# Interface edits in a nanobody designed against ComFB

The target is competence protein ComFB from the Terrabacteria group.

Target sequence: MSGIKLINVTEEIVKGLVSFLLHGVEYQTFCHCEQCEMDVNAIVLNVLPARYVTSDETRDAVFKQMSTPEYLEEINKQIIRALHIVKQYPKHL

Starting nanobody, numbered sequentially along the chain: QLQLVESGGGLVQAGGSMRLSCAASRNTSFFIMGWHRQAPGKQRELVAKIFAELTMYADSVKGRFTISRDNTKNTVYLQMNSLKVEDTAVYYCAATGASTGKEYWGQGTQVTVSS

The predicted pose of the binder on its target:
């Protein structure tokens, strides 16, 4: 395979968590349009350090290191904050 | 490409237990893994999902069903206890790419709960 990829593992974790939480029962009333979900992703990613990797092996290792209960809870707090911001100031019409 | 194969379904009496397995063709760490079910004449509904160490359940199965994974086997499980007739359905394993949103589905396994 000839494709070299630049992968931000923080982005993958955040996008996964945002999708996981927004499509759960707790947030059924939050807007699920692509713009609102991407705005949540952006707000969260702007306050977290990036973690870039270039191989699948390193990606798997870094994901495991970062997926601690403590870090996932911190991301969850940032997601909740971002949901409140997007709910009050939606960019879509 | 990701392939998913369910196993473990069958016939069980109400009140009984059953464990479903979903074997993935590769590492699923970057996927939201889940179990869905579709009863005859009904829409497919989410039963349980897991991402990293976080789990989520439909209200109708909370306390009775447990989703788990074994990272060494690329396998996701659904432990179903205290089964009811209304749990009768085809159960599907699903994977959604965390960053891509792309969905992969298994072919399903029948679970039939008799009274």

Every structure and binding outcome described here is computed, and none is measured.

## 1. A52→I

The first edit enlarges A52, a residue in the nanobody's CDR2 loop that only grazes target S67 and L72. The mutant is a better predicted binder than the starting design and becomes the baseline, the design on which further edits are made and judged.

I52 rests against target F63, S67 and L72, while binder S99 gains a contact with target E12. The branched hydrocarbon side chain probably fills a largely nonpolar space that alanine leaves open.

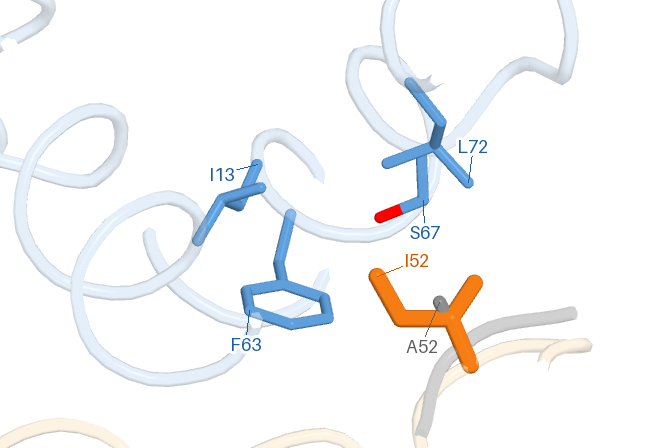
A52→I beside target I13, F63, S67 and L72, with the old side chain in gray, the new one in orange and target residues in blue. Here and below, any dashes link polar atoms that lie close in one sampled model; a bond that most other predictions lack is treated as absent in the text.

## 2. K49→W and I52→G

Both edits fall in CDR2. K49 lies against target F20 and hydrogen-bonds to its backbone, while I52 contacts target F63, S67 and L72. This pair yields a far poorer predicted binder, and the baseline stands.

The mutant cannot be placed reliably on the target, so its contacts are unknown. Tryptophan may be unable to reproduce lysine's hydrogen bond, and glycine has no side chain to pack, but the two effects are not separated here.

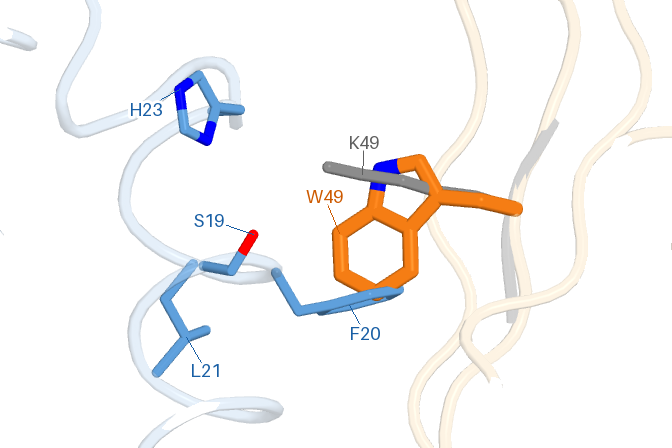
K49→W laid onto the earlier design's pose, with target S19, F20, L21 and H23.

## 3. M56→L and S99→Y

M56 in CDR2 touches target F20 and G24, and S99 in CDR3 touches target E12. With both replaced, the nanobody is a poorer predicted binder, so neither edit is kept.

L56 retains target F20 but loses G24. Y99 meets target E11 and E12 and makes a backbone hydrogen bond to K15. With contacts both gained and lost, the structure does not say which edit is responsible.

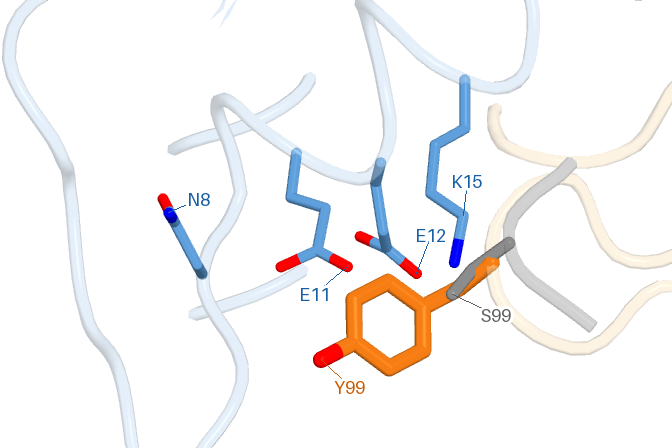
S99→Y with target N8, E11, E12 and K15.

## 4. M56→W

Here M56, which spans target F20 and G24, is edited alone. The mutant is about as good a predicted binder as the baseline, which keeps its methionine.

W56 contacts only target F20. The G24 contact therefore seems dispensable, at least when a large nonpolar side chain remains, and its loss alone is an unconvincing explanation for mutant 3.

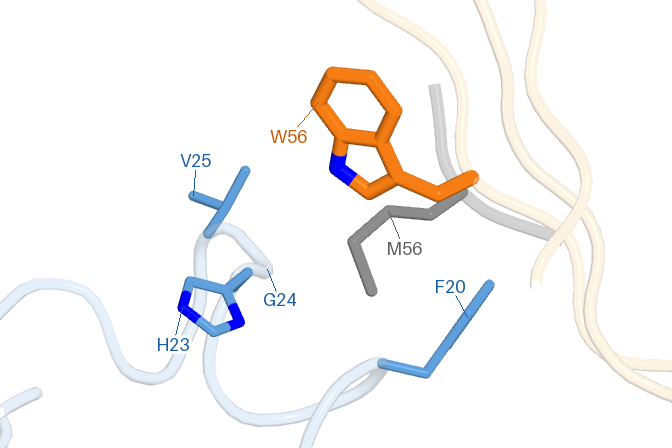
M56→W with target F20, H23, G24 and V25.

## 5. K49→L

This edit replaces the lysine that lies along target F20 and donates a hydrogen bond to its backbone. A far poorer predicted binder results, and K49 stays.

No dependable model of the complex emerges. As the only edit, K49→L accounts for the loss. Leucine offers nonpolar surface but lacks lysine's reach and charged amino group, which suggests that the polar link to the target backbone helps anchor the nanobody.

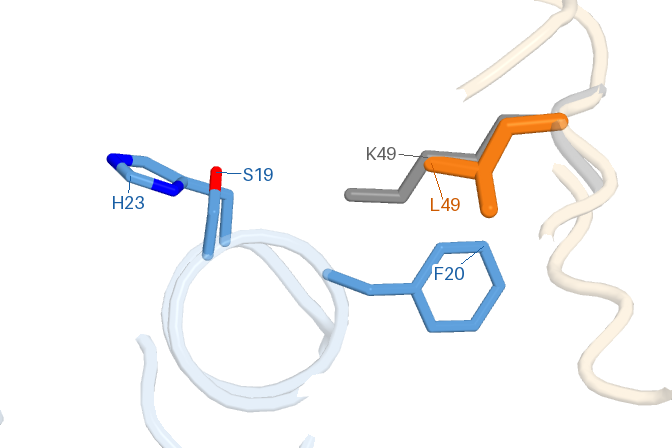
K49→L superimposed on the earlier design's pose, with target S19, F20 and H23.

## 6. K49→L and L54→V

The same lysine edit is now paired with a shorter side chain at CDR2 position 54. Both old residues touch target F20, with K49 also bonding to its backbone. This mutant too is a far poorer predicted binder and is set aside.

Its placement on the target is again uncertain. Since K49→L is enough to produce such a loss, nothing firm follows about V54.

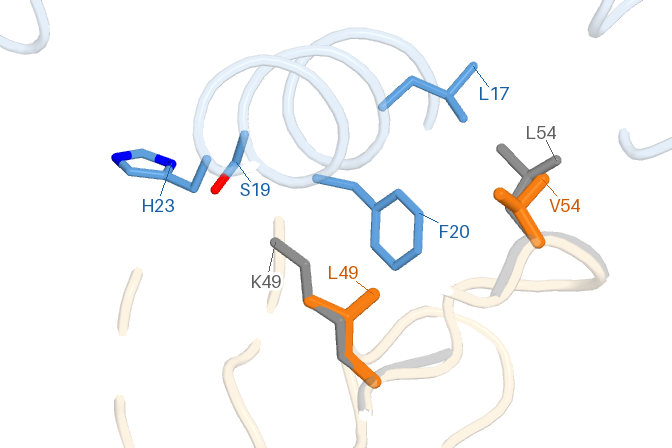
K49→L and L54→V laid onto the earlier design's pose, with target L17, S19, F20 and H23.

## 7. F30→Y and S99→L

F30 in CDR1 sits against target R59, D60 and F63, while binder S99 contacts target E12. Together the edits make a better predicted binder, and both join I52 in the baseline.

Y30 keeps target R59 and F63 and exchanges D60 for E12. L99 extends across target I7, E11 and E12, with a backbone hydrogen bond to K15, and neighbouring binder A98 also meets E12. Leucine plausibly suits I7 and the hydrocarbon stems of the glutamates, while tyrosine brings a hydroxyl to charged surroundings. Neither edit can be credited alone.

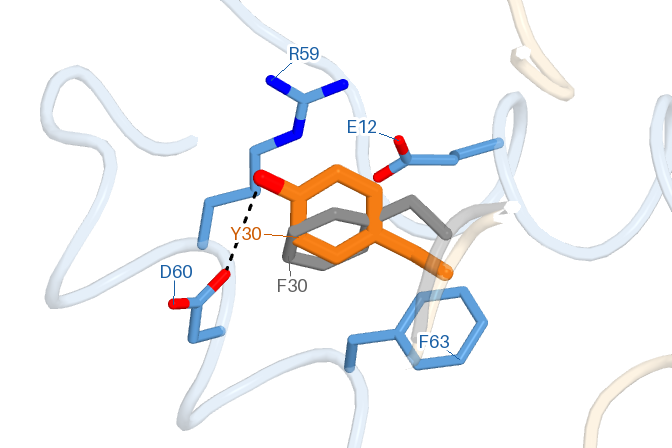
F30→Y with target E12, R59, D60 and F63.

## 8. Y30→K and I52→L

In the baseline, Y30 contacts target E12, R59 and F63, and I52 contacts target F63, S67 and L72. The double mutant is a far poorer predicted binder and is not carried forward.

K30 still touches target E12 and F63 and forms a salt bridge with D60, but its positive charge lies close to R59. L52 trades target S67 for L17. Elsewhere, binder N27 loses its hydrogen bond to target D60, and binder K49 gains one to the backbone of target H23. Repulsion, the missing ring or the altered shape at 52 may outweigh the new bonds.

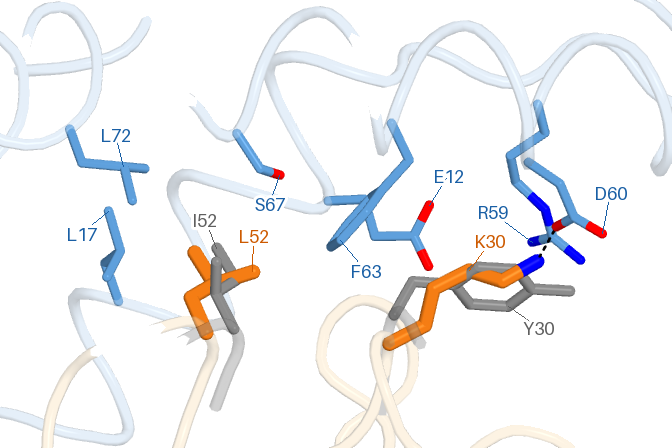
Y30→K and I52→L with target E12, L17, R59, D60, F63, S67 and L72.

## 9. Y30→P and F51→I

Two aromatic residues are exchanged: Y30, which adjoins target E12, R59 and F63, and F51 in CDR2, which covers target G16, L17, F20 and F63. The result is a far poorer predicted binder, leaving the baseline unchanged.

P30 hardly reaches tyrosine's former partners, and I51 keeps target G16, L17 and F20 but loses F63. Binder K49 again adds a bond to the backbone of target H23. Both edits withdraw packing from target F63, a likely shared cause, and proline may also constrain CDR1.

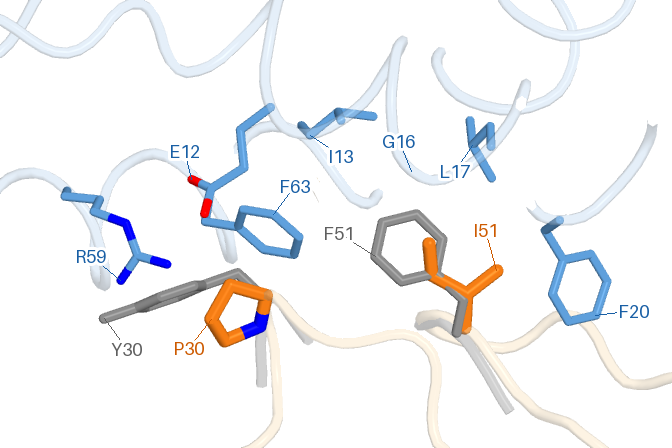
F51→I and Y30→P with target E12, I13, G16, L17, F20, R59 and F63.

## 10. I32→P and L99→S

I32 in CDR1 touches target G16 and F20. L99 lies over target I7, E11 and E12 and bonds through its backbone to K15. Compared with the baseline, this mutant is a poorer predicted binder, and both edits are dropped.

P32 retains only target G16, and S99 merely brushes target E12 and K15. Binder A98 picks up target K15, while binder Y30 loses target E12. Reduced nonpolar packing in either loop could account for the decline.

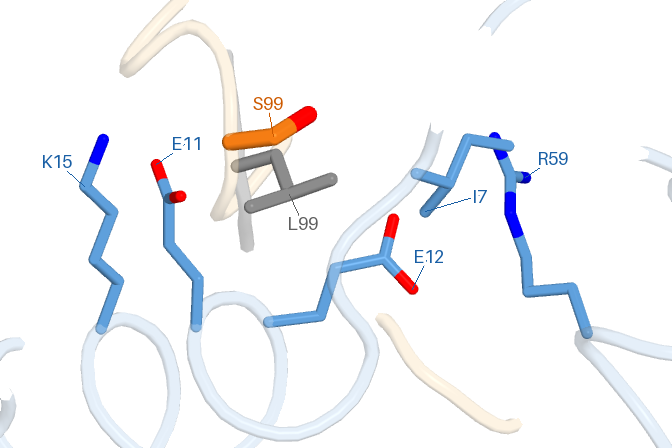
L99→S with target I7, E11, E12, K15 and R59.

## 11. T55→W and L99→A

T55 in CDR2 has only marginal contact with target F20, whereas L99 engages target I7, E11, E12 and K15. These edits produce a far poorer predicted binder, so the baseline holds.

Despite its size, W55 remains at the fringe of target F20. A99 keeps only target E12, and binder Y30 adds a contact with target D60. Losing leucine's contacts probably contributes, although tryptophan may carry a cost that the contacts do not reveal.

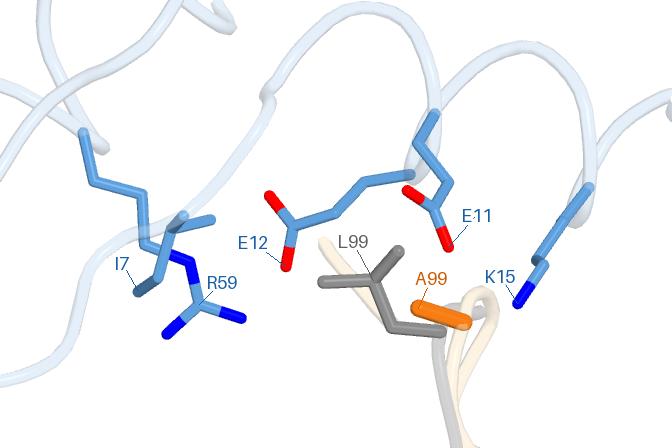
L99→A with target I7, E11, E12, K15 and R59.

## 12. A98→S and L99→S

Adjacent CDR3 residues both become serine. A98 touches target E12, which L99 also contacts along with target I7, E11 and K15. As a predicted binder the mutant is on a par with the baseline, which is retained.

S99 touches only target E12, but S98 hydrogen-bonds to that residue's backbone. Binder Y30 gives up target E12 and bonds to target R59. The new hydrogen bonds may offset the lost packing, so leucine at 99 appears replaceable in some settings.

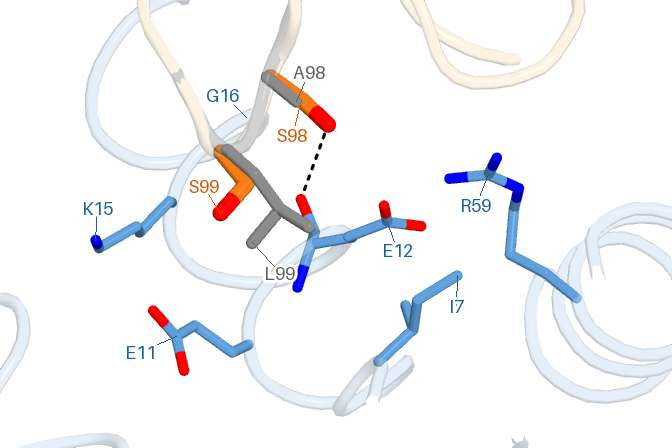
L99→S and A98→S with target I7, E11, E12, K15, G16 and R59.

## 13. F51→M and T55→I

The ring of F51 meets target G16, L17, F20 and F63, while T55 just skims target F20. The mutant is a poorer predicted binder, and the baseline keeps both residues.

Like isoleucine in mutant 9, M51 holds target G16, L17 and F20 but misses F63. I55 remains peripheral, and binder I52 loses target S67. Phenylalanine's broad ring seems better able to span this patch, though neither replacement at 51 is tested alone.

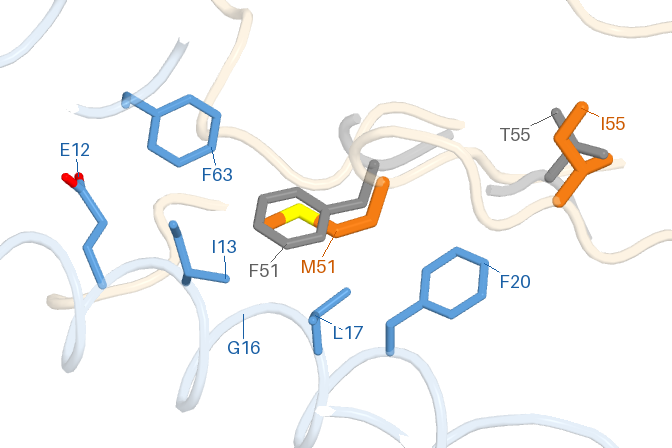
F51→M and T55→I with target E12, I13, G16, L17, F20 and F63.

## 14. S29→R and Y30→H

In CDR1, S29 makes only glancing contact with target F63, and Y30 lies against target E12, R59 and F63. A better predicted binder emerges and becomes the baseline.

R29 runs along target D60, F63 and K64 and forms a salt bridge with D60, despite the nearby positive charge of K64. H30 preserves tyrosine's packing partners and hydrogen-bonds to target E12 and D60. Binder I32 gains target S19, binder K49 bonds to the backbone of target H23, and binder A98 loosens from target E12.

The pair probably succeeds by satisfying acidic groups while keeping a ring against target F63, a combination that mutant 8 lacks. The share due to each edit is unresolved.

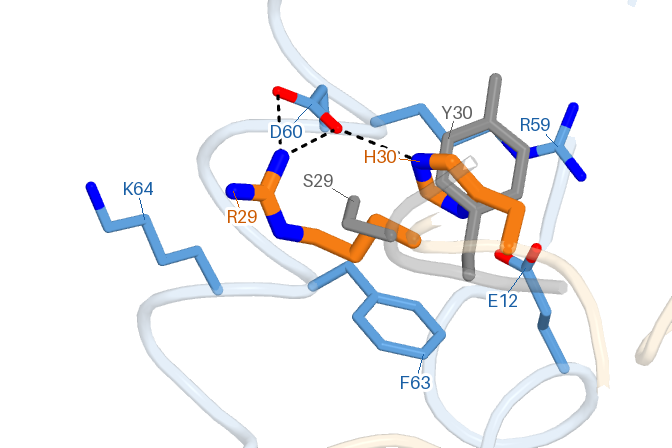
Y30→H and S29→R with target E12, R59, D60, F63 and K64.

## 15. L54→G and A98→P

L54 rests on target F20, while A98 now only brushes target E12, K15 and G16. Changing both gives a far poorer predicted binder, and neither edit is adopted.

The nanobody shifts on the target. G54 has no stable contact, P98 meets target G16, binder R29 moves away from target K64, and binder I32 loses target S19. Less packing around target F20, a looser CDR2 or a stiffer CDR3 could each underlie the shift.

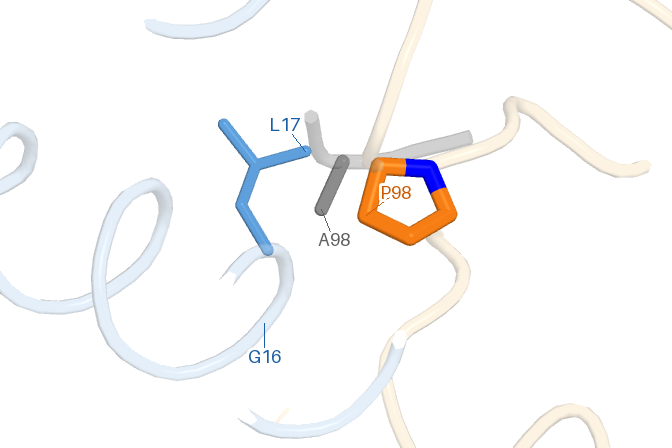
A98→P with target G16 and L17, with the old binder laid onto the new pose.

## 16. H30→V and L99→D

H30 hydrogen-bonds to target E12 and D60 and packs against E12, R59 and F63. L99 covers target I7, E11 and E12, with its backbone bonded to K15. This mutant is a far poorer predicted binder, and the baseline remains.

V30 keeps only target F63, and binder N27 loses its bond to target D60. D99 touches only target E12, bringing two negative charges together. Both the lost hydrogen bonds and the repulsion are plausible causes.

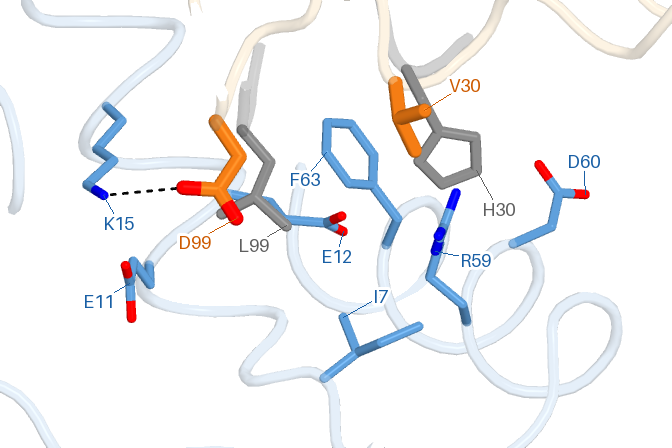
L99→D and H30→V with target I7, E11, E12, K15, R59, D60 and F63.

## The best design and what the predictions favor

Mutant 14 ranks highest. It differs from the starting design by S29→R, F30→H, A52→I and S99→L, and is a far better predicted binder, with a confidently modelled interface.

Final sequence: QLQLVESGGGLVQAGGSMRLSCAASRNTRHFIMGWHRQAPGKQRELVAKIFIELTMYADSVKGRFTISRDNTKNTVYLQMNSLKVEDTAVYYCAATGALTGKEYWGQGTQVTVSS

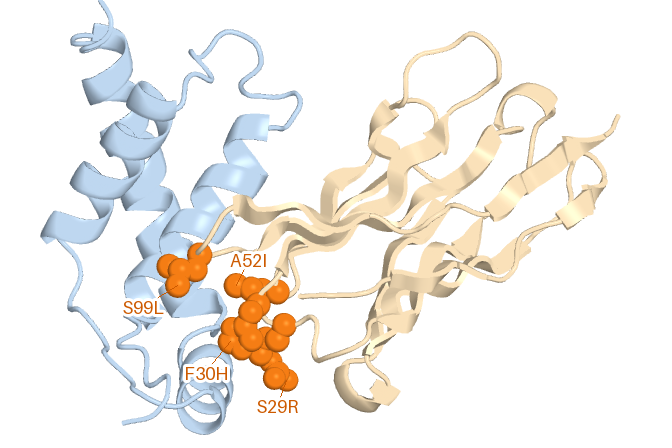
The whole final complex, with the target in pale blue, the binder in pale orange and side chains that differ from the start as orange spheres.

The predictions favor a binder that covers the nonpolar helical surface formed by target L17, F20, F63 and L72. CDR2 does most of this, with an aromatic ring at 51, isoleucine at 52 and nonpolar side chains at 54 and 56, supported by I32 in CDR1. Position 56 accepts tryptophan, while the larger residues tried at 55 add no packing. The clearest single preference is for lysine at 49, which bonds to the backbone of target F20 and H23.

The charged border of this surface calls for packing combined with polar bonds. Binder N27, R29 and H30 all engage target D60, and the ring at 30 also reaches target E12, R59 and F63. In CDR3, the predictions favor leucine at 99 against target I7, E11 and E12, although serines at both 98 and 99 do about as well.

Above all, the predictions argue against giving up K49. With less certainty, because the evidence comes from paired edits, they also disfavor nonaromatic residues at 30 and 51, glycine at 52 or 54, proline at 30, 32 or 98, and like charges beside target R59 or E12.